The target is a DUF86 domain-containing protein.

Target sequence: MNIDLEKIKQRVSDIIESIEEINKLTSMDEGEFWVDKRNIASLKYFLLQAIEALGSICVHICAKKLNRGVSSIGECIELLQKENIISLDLFVRLKKMIGFRNRLIHRYWEIDDKKVYEYAQKDLKDLYDFINEIKKLF

Starting antibody Fv, numbered sequentially along each chain: VH: EVQLQQSGPELVRPGASMKISCKASGYKGTKYTHNWVKQSHGKNLEWIGLIGDKRDETSYNQKFKGKATLTVDKSSSTAYMELLSLTSEDSAVYYCARSLNNLPFLQHLDYWGQGTTLTVSS VL: QAVVTQESALTTSPGETVTLTCRSSTGADIFIIFSNWVQEKPDHLFTGLIGGRHNQNPGVPARFSGSLIGDKAALTITGAQTEDEAIYFCALLLDEPEVFGGGTKLTVL

The structures and binding effects here, however believable, are computed rather than measured.

Q: VH F105 in CDR-H3 rests against target Y128, and VL L94 in CDR-L3 hydrogen-bonds through its backbone to target K135. What does VH F105Y/VL L94Y do?

A: It is predicted to impair binding relative to the starting design. No reliable pose emerges, so neither tyrosine can be singled out.

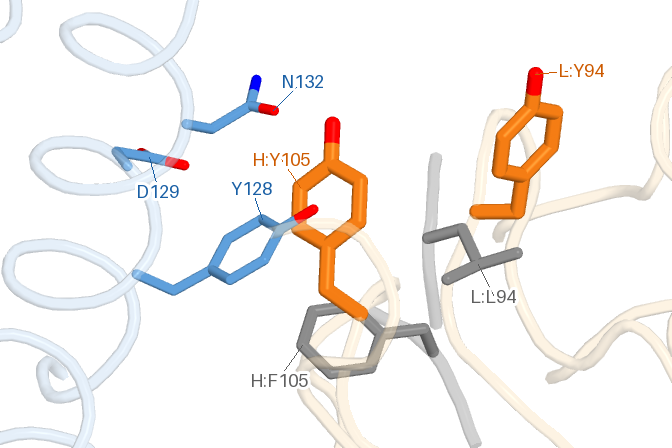
VH F105Y/VL L94Y is shown with old side chains in gray, new ones in orange, and target Y128, D129 and N132 in blue. Only one of the repeated predictions is pictured each time, with dashes for its possible hydrogen bonds; some don't hold up in repeat predictions, and the text doesn't count them.

Q: VH L103 in CDR-H3 touches target L124 and K125, while VL N55 in CDR-L2 hydrogen-bonds to target E20 and K24. How does VH L103S/VL N55R fare?

A: This pair is also predicted to impair binding. Its placement is uncertain, but serine may give up hydrophobic contact, and arginine may be repelled by target K24.

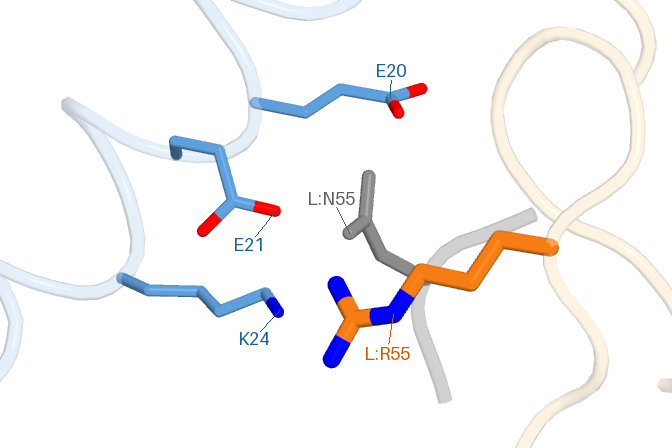
VL N55R is shown with target E20, E21 and K24.

Q: VL D29 in CDR-L1 forms a salt bridge with target K135. What follows from VL D29G?

A: Impaired binding is predicted, with no dependable pose. Glycine cannot form that bridge and may also loosen the loop.

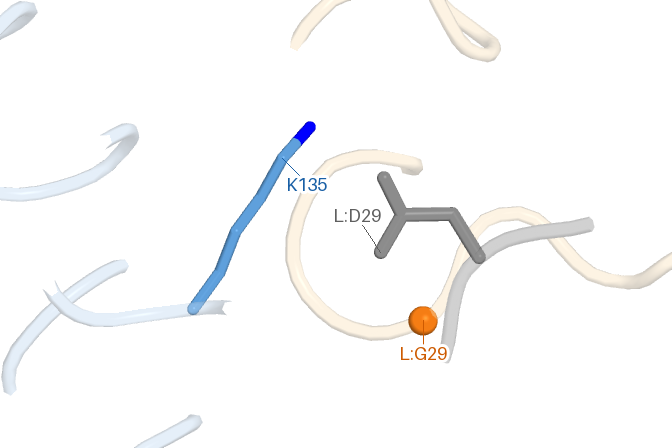
VL D29G appears beside target K135.

Q: VH R55 in CDR-H2 only grazes target K122. Does VH R55L matter?

A: It is predicted to impair binding. The variant cannot be placed reliably, and so faint an original contact does not explain the result.

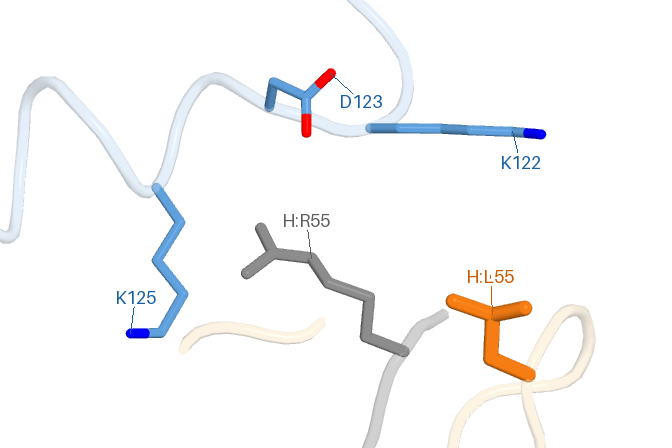
VH R55L is drawn with target K122, D123 and K125.

Q: VL R53 in CDR-L2 lies against target I16. What happens with VL R53T?

A: The mutation is predicted to impair binding. The geometry is unresolved, though threonine may be too short to keep arginine's contact.

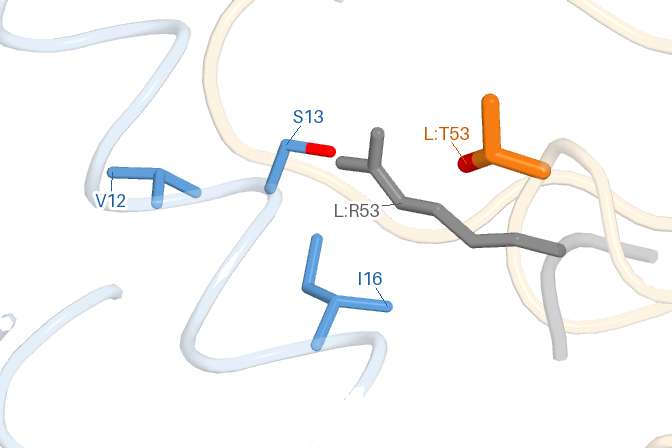
VL R53T is shown with target V12, S13 and I16.

Q: VH N102 in CDR-H3 hydrogen-bonds to target N23. What about VH N102D/VL R53Y, which also revisits the contact with target I16?

A: Together they are predicted to impair binding, leaving the starting design as the running best. No clear pose is found; both mutations make the binder more negative, which may suit a helix bearing target E17 and E20 poorly.

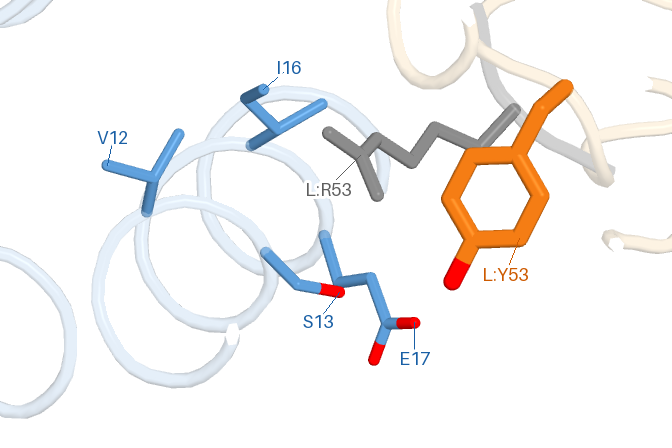
VL R53Y appears with target V12, S13, I16 and E17.

Q: VH L100 in CDR-H3 sits against target N23 and S27, while VL I32 in CDR-L1 has no lasting target contact. What does VH L100N/VL I32M do?

A: It is predicted to improve binding and becomes the running best. VH N100 only brushes the same two residues, and VL M32 makes no consistent contact. The pose shifts: VH K31 trades hydrogen bonds to the backbone of target T26 and M28 for bonds to target N23 and T26, and VH N102 loses its bond to target N23. Asparagine may suit this polar patch better, but neither mutation is tested alone.

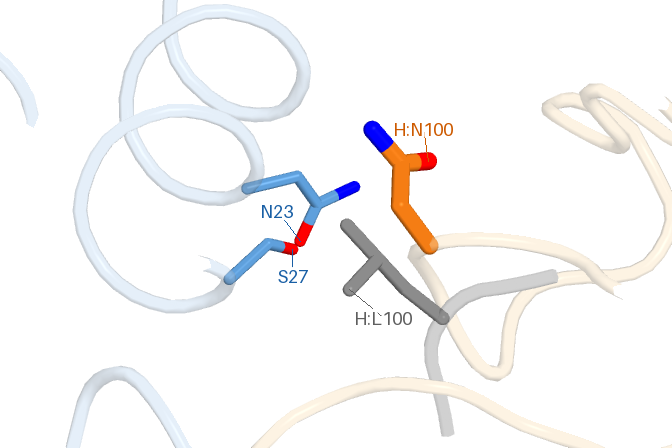
VH L100N is shown with target N23 and S27.

Q: VH N100 now skims target N23 and S27, and VH L106 in the same loop lightly touches target I16, I19, E20 and N23. How does VH N100F/VH L106T fare?

A: It is predicted to impair binding greatly, and no trustworthy pose results. Phenylalanine may crowd the polar patch, or threonine may unsettle the loop.

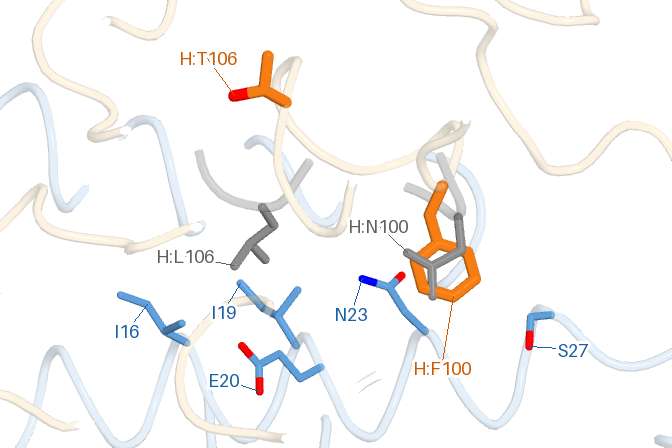
VH N100F/VH L106T is drawn with target I16, I19, E20, N23 and S27.

Q: In the running best, VL F31 in CDR-L1 nestles against target I8, V12, I131, K135 and F138. What comes of VL F31A?

A: This mutation is predicted to improve binding greatly and is carried forward. VL A31 lightly touches target K9, V12, S13 and I16 in a shifted pose. VH N100 gains a hydrogen bond to target N23, and VH K31 returns to the backbone of target T26 and M28. Despite its hydrophobic contacts, the ring may have held the Fv in a less favorable orientation.

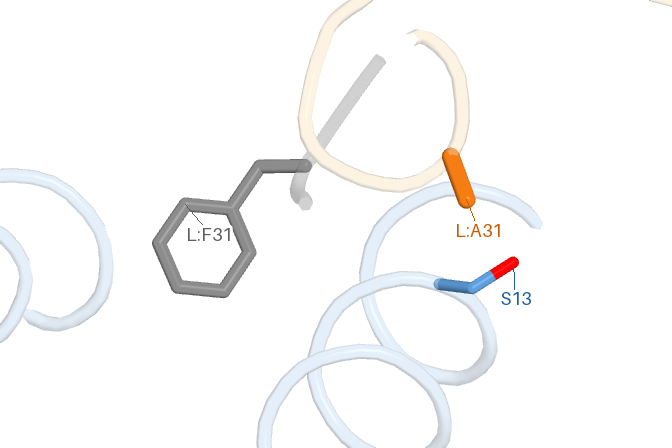
VL F31A appears beside target S13.

Q: VH N101 in CDR-H3 leans on target N23, and VL I33 in CDR-L1 grazes target I16 and K135. What does VH N101S/VL I33S do?

A: Against the new running best, it is predicted to impair binding. VH S101 hydrogen-bonds to target N23, while VL S33 keeps only a light touch on target I16. VH N100 loses its bond to target N23, and VL R53 loses a salt bridge to target E17 and a backbone hydrogen bond to target E20. These losses may outweigh the gains.

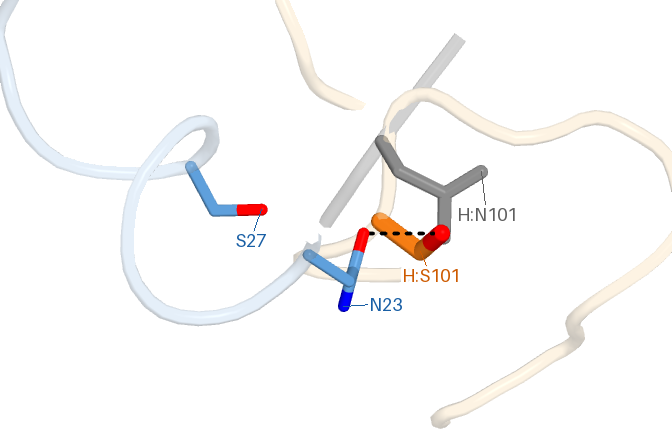
VH N101S is shown with target N23 and S27.

Q: VH L103 now rests on target L124. What is the effect of VH L103H?

A: A large impairment of binding is predicted. Histidine touches target Q121 and L124, but VH P104 leaves target K125, and VL R53 loses its bonds to target E17 and E20. The site probably prefers a nonpolar side chain, consistent with the earlier variant containing VH L103S.

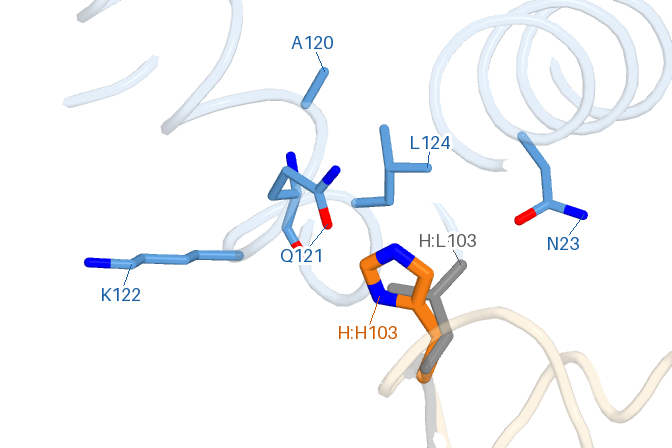
VH L103H is drawn with target N23, A120, Q121, K122 and L124.

Q: Returning to VH N101 and its contact with target N23, how does VH N101T fare?

A: It is predicted to impair binding. Threonine hydrogen-bonds to target N23, yet the links from VH K31 to target M28, VH P104 to target K125 and VL R53 to target E17 disappear. The local bond seems to come at the expense of the wider fit.

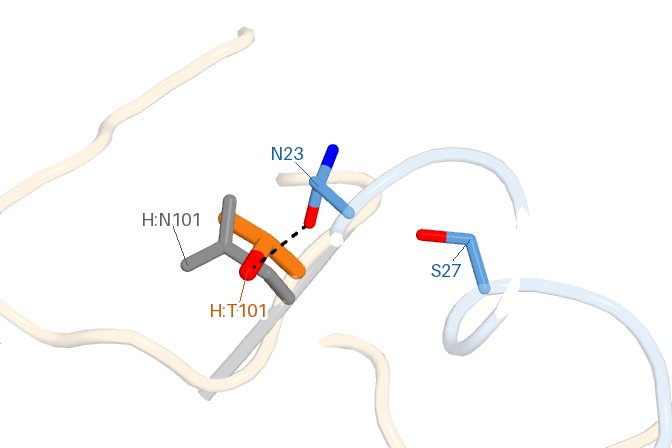
VH N101T appears with target N23 and S27.

Q: What does VH N101S do alone at that contact with target N23?

A: It too is predicted to impair binding. Serine hydrogen-bonds to target N23, and VH N102 gains bonds to target N23 and T26. However, VH N100 loses its bond to target N23, VH P104 its contact with target K125, and VH F105 its contact with target L124. Asparagine probably seats the loop better than either hydroxyl residue.

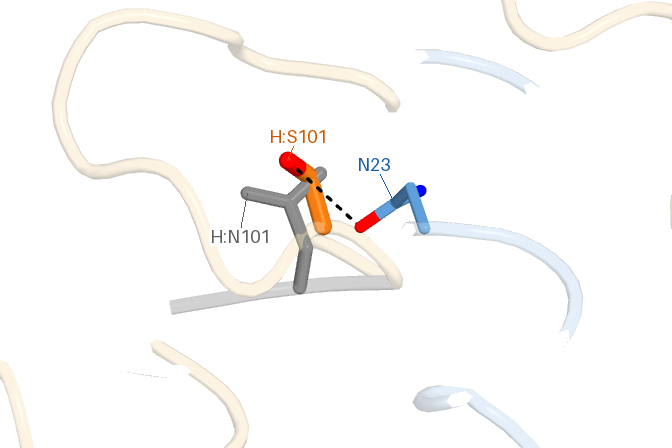
VH N101S is shown beside target N23.

Q: VH H108 in CDR-H3 just reaches target N23, and VL I33 skims target I16 and K135. What about VH H108N/VL I33S?

A: The pair is predicted to impair binding. VH N108 has no persistent contact, and VL S33 only brushes target I16. New hydrogen bonds form elsewhere, but VL F34 parts from target E20 and VL R53 from target E17. Those losses may be responsible, though neither mutation is isolated.

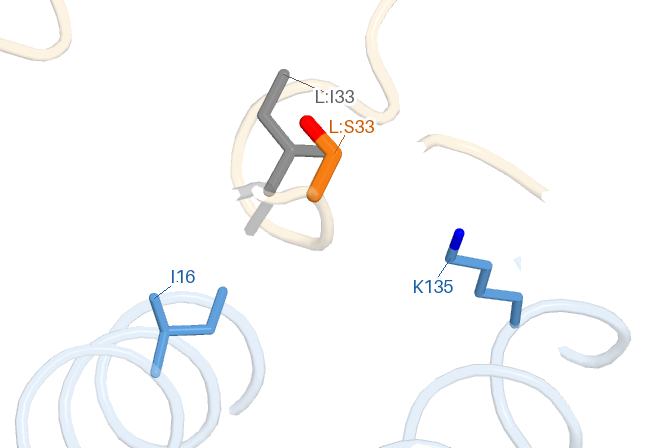
VL I33S is drawn with target I16 and K135.

The best design overall carries VH L100N/VL F31A/VL I32M. It is predicted to bind far better than the start, with moderate confidence in the modelled interface.

Final sequence: VH: EVQLQQSGPELVRPGASMKISCKASGYKGTKYTHNWVKQSHGKNLEWIGLIGDKRDETSYNQKFKGKATLTVDKSSSTAYMELLSLTSEDSAVYYCARSNNNLPFLQHLDYWGQGTTLTVSS VL: QAVVTQESALTTSPGETVTLTCRSSTGADIAMIFSNWVQEKPDHLFTGLIGGRHNQNPGVPARFSGSLIGDKAALTITGAQTEDEAIYFCALLLDEPEVFGGGTKLTVL

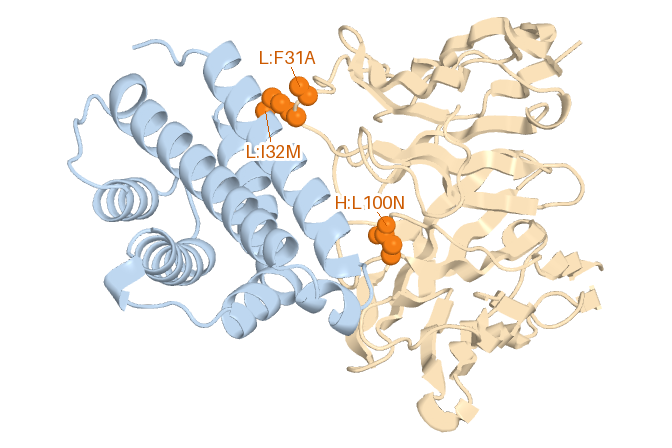
The whole complex shows the target in pale blue and the binder in pale orange, with the mutated side chains as orange spheres.

For this target, the predictions favor polar side chains around target N23 to M28: asparagines at VH 100 and 101, with VH K31 and Y32 hydrogen-bonding to the target backbone. They favor nonpolar ones, VH L103, P104 and F105, against target L124, K125 and Y128. In VL, aromatic F34 covers target I16, I19 and Y128, while R53 pairs with target E17 and D29 with target K9. A small residue is preferred at VL 31, beside VL M32, which in the final pose meets target K9, V12 and K135.

The predictions argue against phenylalanine at VL 31, histidine at VH 103, serine or threonine at VH 101, and removing the charges of VL D29, VL R53 or VH R55. They also caution against gaining a local hydrogen bond at the cost of contacts elsewhere.